The target is an anti-sigma factor antagonist from Amycolatopsis: MTVAVERLGRTVVLVVDGDVDLSTAPELHRAIESALDAGPRRLVVDLTLVRFLNSAGLEVLLAARRRAGQDTDLRLVATTRAVWRPLQVTRLHEELVIHASLPAAIAAPSSTGDEAATGG

The starting binder is a nanobody, numbered sequentially along its chain: QVKLEESGGGLVQAGGSLRLSCAASGRTSSIDIMGWFRQTPGKERELVAAIGVSDGNTHYADSVKGRFTISRDNAKSTVYLQMNSLKPEDTAVYYCAALLDPDLPWYWGPGTQVTVSS

Computed backbone of the complex, before any changes:
């Protein structure tokens, strides 16, 4: 698993490539924590190249959502069944803001106020 | 308030080049990101290229990487899109856009038509 970091103004993008499981989840966690420490207004975690996502990976994404709070607009990019199915089965797709592409995740306006995280 | 004006659109043959320009006026000191979107009939606007005003970092859609280059003239609050190796699928209305804060809506220009003929 690899994580590429891209910065664009006050937006940070993490491009994740590979499997997210018990052995790799700590690396993803550290990348997200490092990105959030920089204080971005928006953090995009792009999961389009993720081939496998299990409960260890889901816990990292939930911790990211909690750590981001209201200070950072956390968004995911998810397009494959390998990522969508775990999110749907656990209903975490209801707590996370998910876009179908990286351009959409960068471009989309925030939802209204503090209720943005519940989807639109 | 920010006002954006595009120029440089037109008709070009496949394999050709165009350069789009976008001049920003108004409250330009607060702009975080400037960029170019495009829209074909029946589809949503898609981000093509973006540049961070303070850091100069760029982002490109996969479909244009290696062919398009975004650049900025800091002194003039002007952003350019150099489009090389144009393809018929690049045909669209191109919009200049500015974002002051990721939590706010984009400001939009009126758009300029780019048509690439085979």
């Amino acid at each position: 698993m690899t994580v590429a970091v891209e910065r664009l103004g006050r937006t940070v993008v993490l491009v994740v490539d590979g499997d997210v499981d018990l052995s790799t989840a700590p690396e993803l966690h550290r990348a997200i924590e490092s990105a959030l420490d920089a204080g971005p207004r928006r953090l995009v975690v792009d999961l389009t190249l993720v081939r496998f996502l299990n409960s260890a990976g889901l816990e990292v994404l939930l911790a990211a959502r909690r750590r981001a709070g209201q200070d950072t607009d956390l968004r995911l990019v998810a397009t494959t069944r390998a990522v969508w199915r775990p999110l749907q089965v656990t209903r975490l797709h209801e707590e996370l803001v998910i876009h179908a592409s990286l351009p959409a995740a960068i471009a989309a306006p925030s939802s209204t106020g503090d209720e943005a995280a519940t989807g639109g | 308030q920010v006002k954006l004006e595009e120029s440089g659109g037109g008709l070009v043959q496949a394999g050709g080049s165009l350069r789009l320009s976008c001049a920003a006026s108004g409250r330009t000191s607060s702009i975080d990101i400037m960029g170019w979107f495009r829209q074909t009939p029946g589809k949503e606007r898609e981000l093509v290229a973006a540049i961070g005003v303070s850091d100069g970092n760029t982002h490109y859609a996969d479909s244009v990487k290696g062919r398009f280059t975004i650049s900025r003239d800091n002194a003039k609050s002007t952003v350019y899109l150099q489009m090389n190796s144009l393809k018929p699928e690049d045909t669209a209305v191109y919009y200049c856009a500015a974002l002051l804060d990721p939590d706010l809506p984009w400001y939009w220009g009126p758009g300029t038509q780019v048509t690439v003929s085979s």

All structures and effects on binding described here came from computational prediction, not laboratory measurement.

## Step 1: Asp32Val and Asp55Ser

The starting design served as the reference. Its Asp32, in CDR1, lay against target loop residues Gly9 and Arg10 and hydrogen-bonded to the Arg10 backbone, while Asp55, in CDR2, bonded to the Gly9 backbone. Swapping them for valine and serine shifted predicted binding very unfavorably. No reliable pose emerged, and both swaps were dropped. Valine cannot hydrogen-bond and serine has less reach, so either may have loosened the hold on this loop.

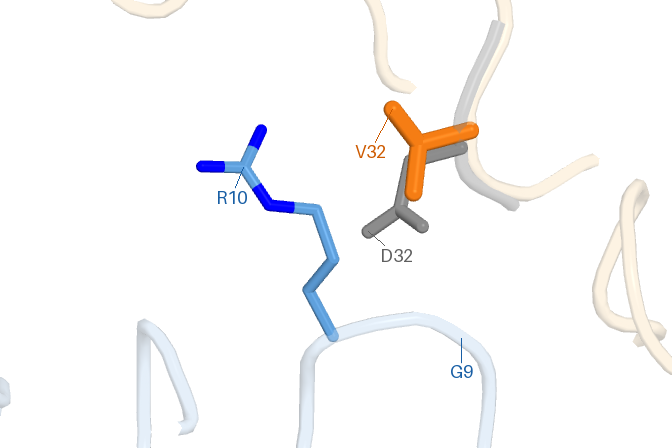
Asp32Val laid onto the reference pose near Gly9 and Arg10, with the old side chain gray, the new one orange and target residues blue. The close-ups each come from a single predicted structure, whose polar contacts are dashed; some don't hold up in repeat predictions, and the text doesn't count them.

## Step 2: Gly52Asp

Gly52, in CDR2, only grazed the target's Leu8 and Gly9. Calculations indicated that aspartate here strongly disfavored complex formation, and it was discarded. Asp52 bonded to the Gly9 backbone, but the binder's Asp55 lost its own bond there, and packing against target Arg7 and Arg10 was lost. Despite some new contacts elsewhere, the added side chain probably displaced more useful ones.

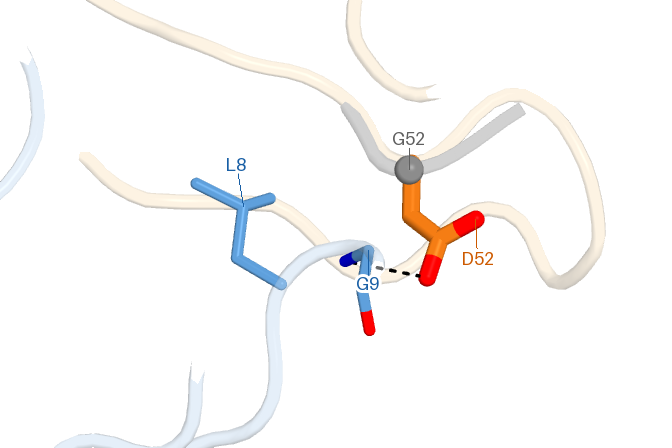
Gly52Asp beside the target's Leu8 and Gly9.

## Step 3: Asn57Met

Asn57, in CDR2, rested on the target's strand residue Arg7 and hydrogen-bonded to its backbone. The short version for Asn57Met: likely worse binding, so the reference stood. Methionine merely brushed target Arg7 and Leu8. An exposed strand backbone offers polar groups, which an amide can pair with far better than a greasy side chain can.

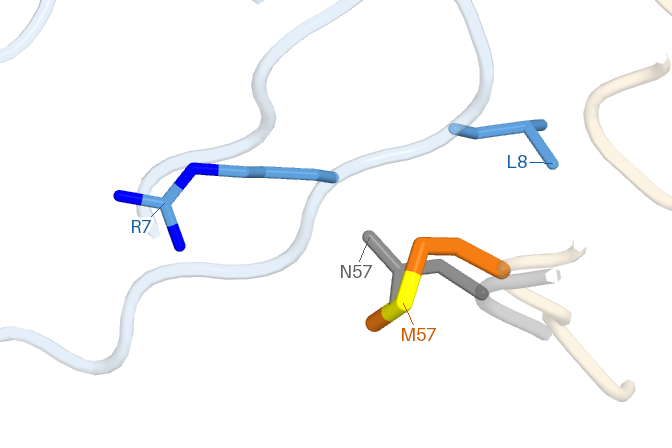
Asn57Met beside the target's Arg7 and Leu8.

## Step 4: Asp32Phe and Asp55Leu

The two binder aspartates bonded to the backbone of target Arg10 and Gly9 became phenylalanine and leucine. With these swaps applied, predicted binding was greatly reduced, and neither was kept. The model could not place the binder confidently. Hydrophobic bulk apparently made no substitute for hydrogen bonds, although the pairing hid each swap's share.

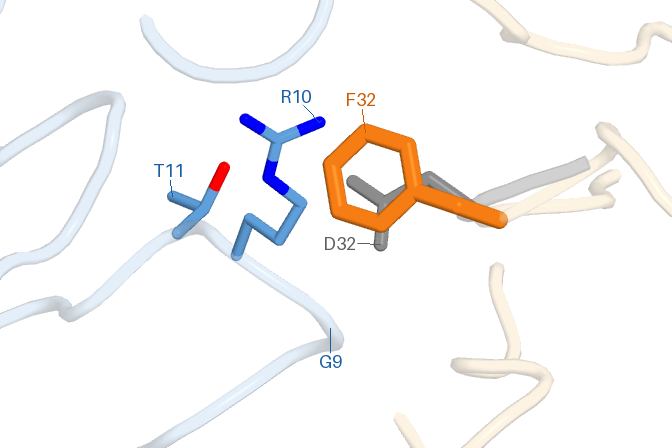
Asp32Phe laid onto the reference pose near the target's Gly9, Arg10 and Thr11.

## Step 5: Asp101Asn

Asp101, in CDR3, formed salt bridges with the target's Arg10 and Arg41. Asparagine, when placed in the reference, left predicted binding about where it was, and aspartate stayed. Asn101 hardly reached either arginine, yet losing both bridges cost little. Exposed charge pairs often bring only a small net gain, because each partner must give up favorable contact with water.

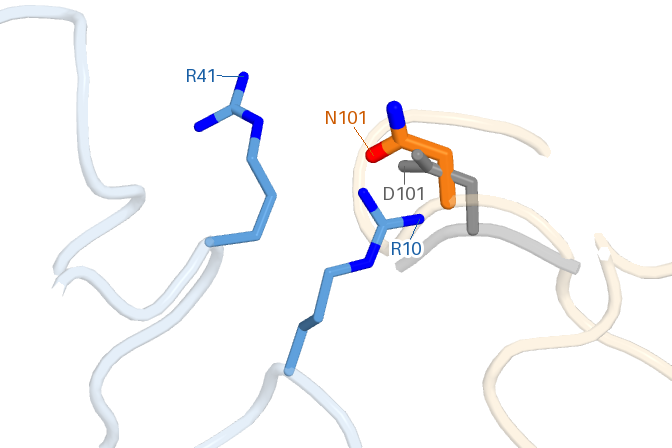
Asp101Asn with the target's Arg10 and Arg41.

## Step 6: Leu100Tyr

Leu100, in CDR3, had only glancing contact with the target's Arg10. Calculations indicated that tyrosine favored complex formation, and this variant became the reference. Tyr100 was just as peripheral, so the contacts did not explain the gain. The ring may have helped support the shape of CDR3.

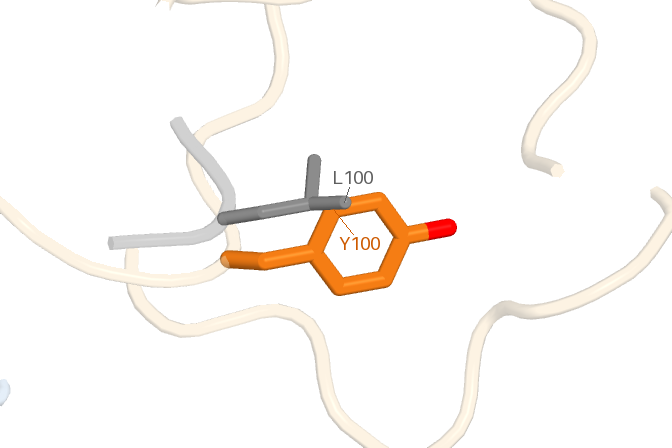
Leu100Tyr, with no target residue close enough to be drawn.

## Step 7: Asp32Glu and Pro102Ile

Binder Asp32 sat on target Gly9 and Arg10. Pro102, in CDR3, lay against target Arg10, Arg41 and Arg42, with a backbone hydrogen bond to Arg42. The short version for this pair: likely worse binding, and both were set aside. Glu32 kept the bond to the Arg10 backbone and added a salt bridge, but lost its packing on the loop. Ile102 retained only the packing on Arg41 and Arg42. Either larger side chain may have fitted less well.

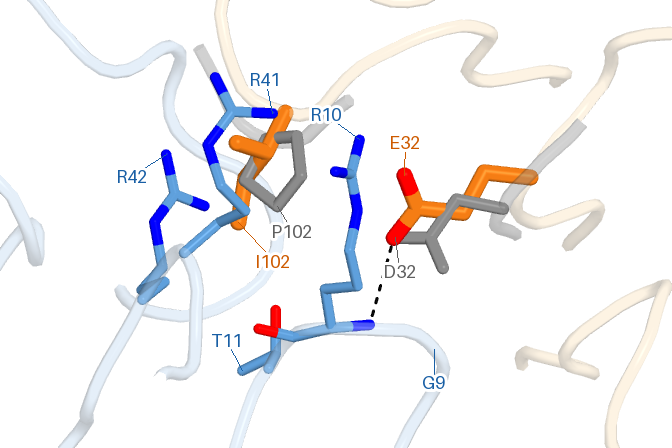
Asp32Glu and Pro102Ile among the target's Gly9, Arg10, Arg41 and Arg42.

## Step 8: His59Tyr

His59, in CDR2, leaned on Leu102 and Ile106 of a target helix. With tyrosine in its place, binding was predicted to be enhanced, and the swap entered the reference. Tyr59 kept both contacts and also reached the target's Pro103. The larger ring probably covered this nonpolar patch more completely.

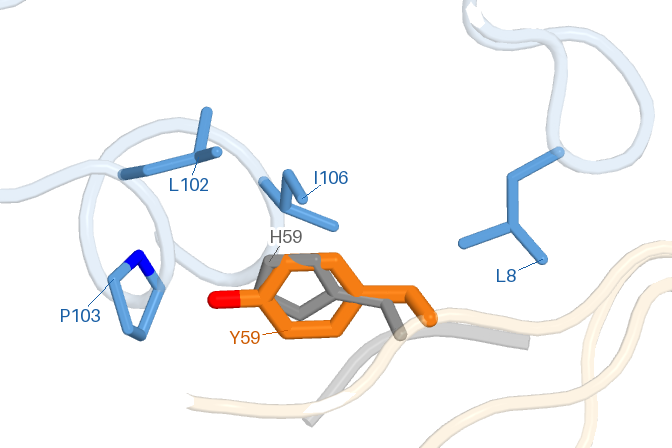
His59Tyr with the target's Leu8, Leu102, Pro103 and Ile106.

## Step 9: Asn57Glu and Asp103Tyr

Binder Asn57 bonded to the target's Arg7 backbone. Asp103, in CDR3, formed a salt bridge with target Arg41 but also sat near the like-charged target Asp73. Together, the swaps shifted modelled binding unfavorably and were not retained. Glu57 still touched Arg7 but lost the hydrogen bond. Tyr103 traded the bridge for packing on target Arg41, Asp73 and Ser110 and bonds to the backbone of Gln70 and Asp73. The lost bond at 57 was a plausible cause, echoing step 3, but was not isolated here.

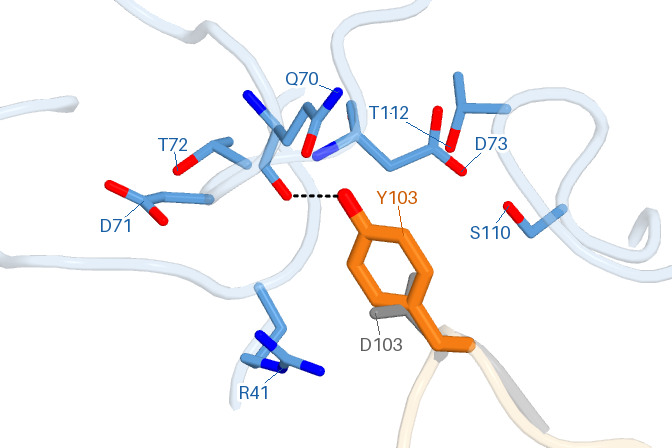
Asp103Tyr among the target's Arg41, Gln70, Asp73 and Ser110.

## Step 10: Asp101Ser and Trp106Phe

In CDR3, Asp101 paired with target Arg10 and Arg41, while Trp106 lay on the target's helix residue Ala107 and hydrogen-bonded to its backbone. Calculations indicated that the two swaps strongly disfavored complex formation, so the reference was unchanged. Ser101 scarcely met Arg41, and Phe106 made no lasting target contact. Since removing the charge at 101 had cost little in step 5, suspicion fell mainly on phenylalanine, which lacks tryptophan's ring NH.

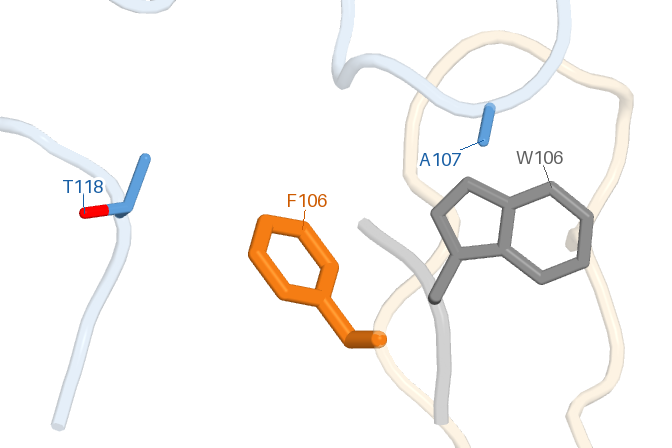
Trp106Phe near the target's Ala107 and Thr118.

## Step 11: Tyr100Ser

The binder's Tyr100 only skimmed target Arg10. The short version for Tyr100Ser: likely worse binding, so tyrosine stayed. Serine had no consistent contact with the target. Tyrosine had now outperformed both leucine and serine while hardly touching the target, which suggested an indirect role for its bulk.

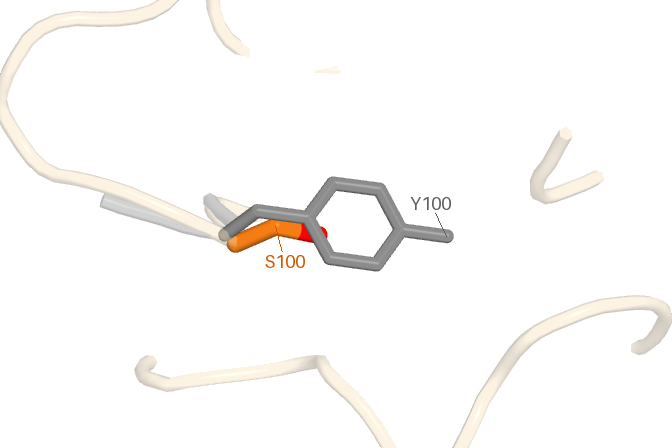
Tyr100Ser, with no target residue near enough to be drawn.

## Step 12: Pro102Val and Asp103Ser

Binder Pro102 lay against target Arg10, Arg41 and Arg42 and made a backbone bond to the last, while binder Asp103 sat between target Arg41 and Asp73. With valine and serine applied, predicted binding was enhanced, and both joined the reference. Val102 packed on Arg41 and Arg42 without that bond, and Ser103 lightly touched target Arg41 and Ser110. Target Arg10 gained a salt bridge from binder Asp32 and a backbone hydrogen bond from Tyr100. Relieving repulsion from Asp73 or freeing CDR3 from proline's rigidity may have helped; neither swap was tested alone.

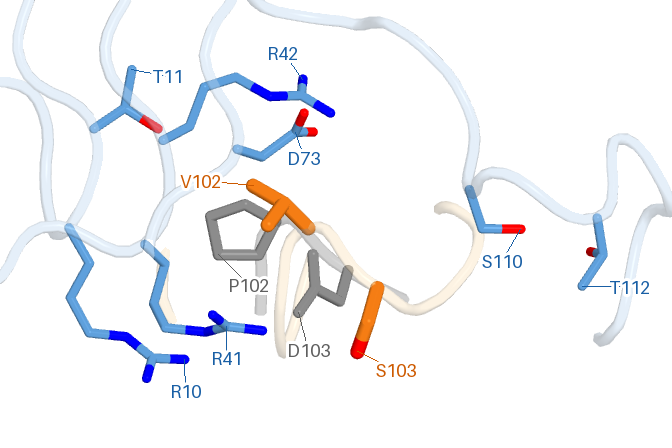
Pro102Val and Asp103Ser near the target's Arg10, Arg41, Arg42, Asp73 and Ser110.

## Step 13: Ile51Trp

Ile51, in CDR2, had marginal contact with the target's Leu8. Tryptophan, when placed in the reference, left predicted binding essentially where it was and was not adopted. The much larger ring still only grazed Leu8, suggesting that this side chain pointed mostly away from the interface.

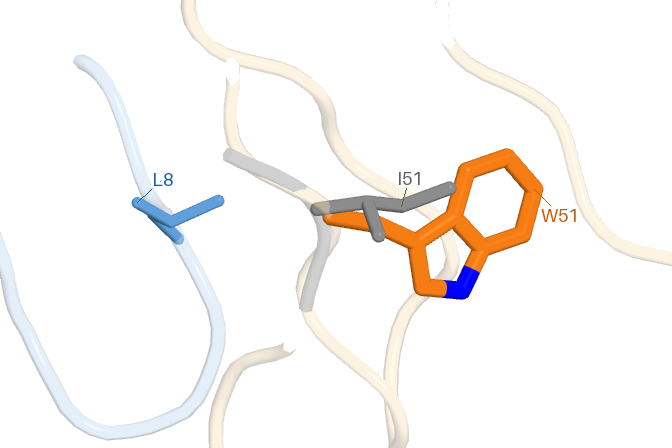
Ile51Trp near the target's Leu8.

## Step 14: Asp32Tyr

Binder Asp32 now combined packing on target Gly9 and Arg10 with a salt bridge to Arg10 and a bond to its backbone. Calculations indicated that tyrosine strongly disfavored complex formation, and it was rejected. As with the earlier valine and phenylalanine variants, no dependable pose was found, but this time position 32 alone was responsible. The loop seemed to need a compact, acidic partner.

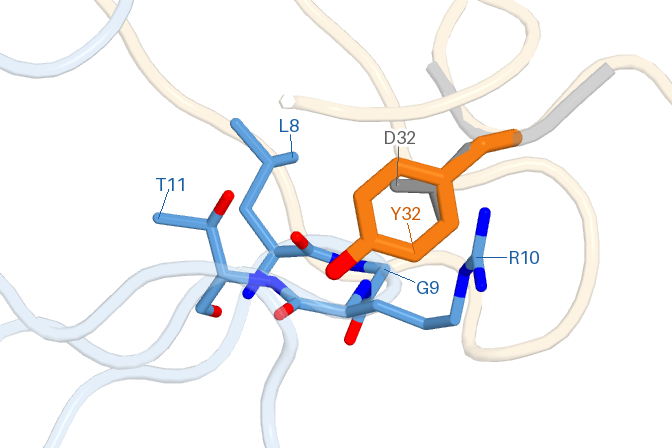
Asp32Tyr laid onto the reference pose near the target's Leu8, Gly9, Arg10 and Thr11.

## Step 15: Ala50Phe and Tyr107Phe

Ala50, in CDR2, nestled against target Leu8, and Tyr107, in CDR3, brushed target Gly119. The short version for two phenylalanines: likely much worse binding, and neither went forward. Phe50 reached target Leu8 and Ile106, but the binder's framework Leu47 lost its contact with Ile106. Phe107 stayed peripheral, near target Ala117. Crowding at 50 seemed the likelier cause, though the swap at 107 could not be cleared.

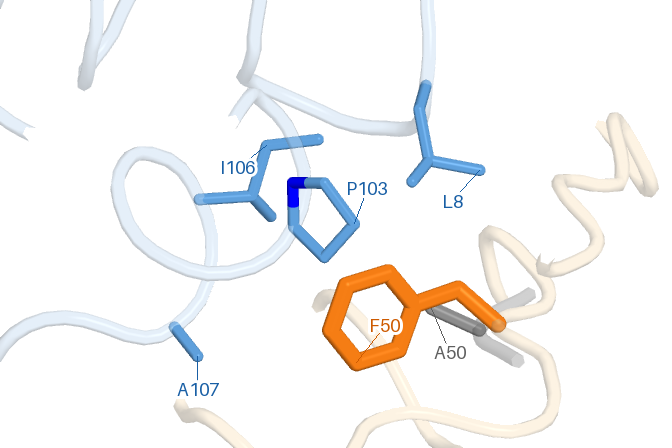
Ala50Phe among the target's Leu8, Pro103, Ile106 and Ala107.

## Step 16: Trp106Ile

The binder's Trp106 both covered target Ala107 and bonded to its backbone. With isoleucine applied, modelled binding was sharply reduced, so tryptophan remained. Ile106 still touched Ala107 but could not supply the hydrogen bond, and the pose shifted. Binder Asp32 and Tyr100 lost the links to target Arg10 gained in step 12, and Asp101 exchanged its bridge to Arg41 for a backbone bond. Tryptophan probably helped fix the whole binder's orientation.

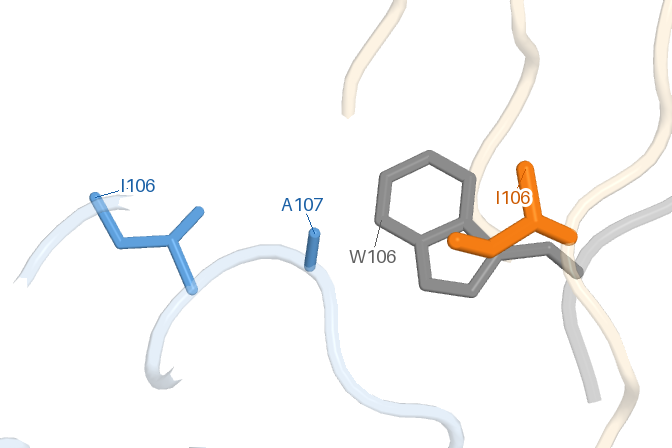
Trp106Ile beside the target's Ile106 and Ala107.

## Step 17: Tyr59His and Ser103Asp

Binder Tyr59 covered target Leu102, Pro103 and Ile106, while Ser103 lay lightly against target Arg41 and Ser110. Restoring both starting residues shifted predicted binding very unfavorably, and the reference stood. His59 no longer reached Pro103, and Asp103 bonded to Ser110 without regaining its Arg41 bridge. Target Arg10 lost both salt bridges and its bond to binder Tyr100, though new links formed to Arg41 and Arg42. Step 8 implicated histidine, and the restored charge may have added to the loss.

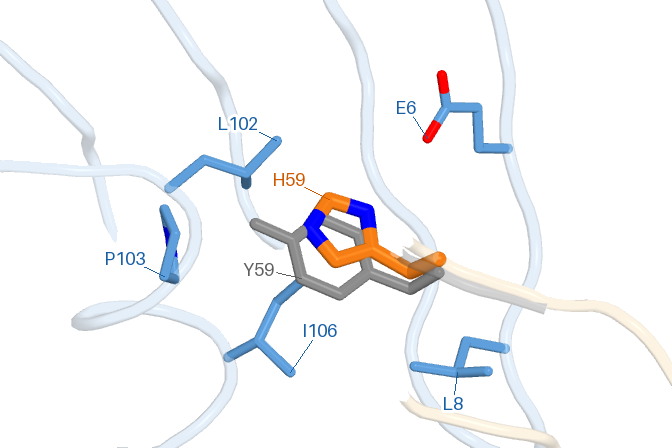
Tyr59His with the target's Glu6, Leu8, Leu102, Pro103 and Ile106.

## What the target wants

The best design was the one from step 12, carrying His59Tyr, Leu100Tyr, Pro102Val and Asp103Ser. It had a confidently modelled interface and far better predicted binding than the start: QVKLEESGGGLVQAGGSLRLSCAASGRTSSIDIMGWFRQTPGKERELVAAIGVSDGNTYYADSVKGRFTISRDNAKSTVYLQMNSLKPEDTAVYYCAALYDVSLPWYWGPGTQVTVSS

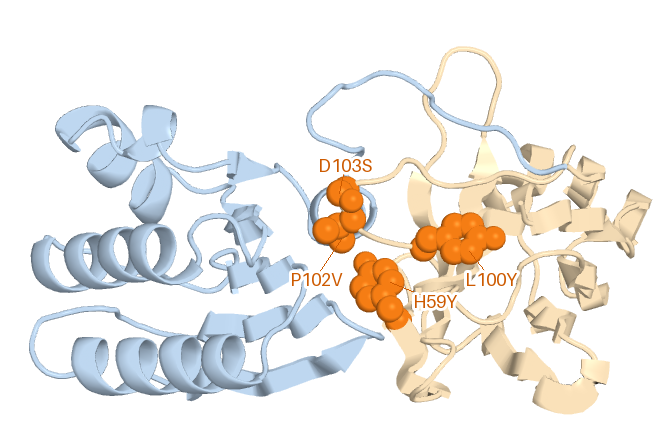
The final complex, with the target pale blue, the binder pale orange and side chains that differ from the start as orange spheres.

Along the target's Arg7 to Arg10 stretch, the predictions favored compact polar binder residues that bond to backbone: Asp32, Asn57 and, on less direct evidence, Asp55. On the target helix, they favored binder Tyr59 over the nonpolar patch and Trp106 for both packing and a hydrogen bond, alongside the unchanged framework residues Phe37 and Leu47. In CDR3 they preferred a large ring at 100 and, as a pair, valine at 102 with small, neutral serine at 103. The charge at 101 and the added bulk at 51 mattered little.

The predictions argued against hydrophobic or aromatic residues at binder position 32, smaller nonpolar replacements for Trp106, and added bulk at Gly52 and probably Ala50. Acidic residues were not automatically useful against this arginine-rich surface, and new contacts tended not to pay when they displaced existing ones.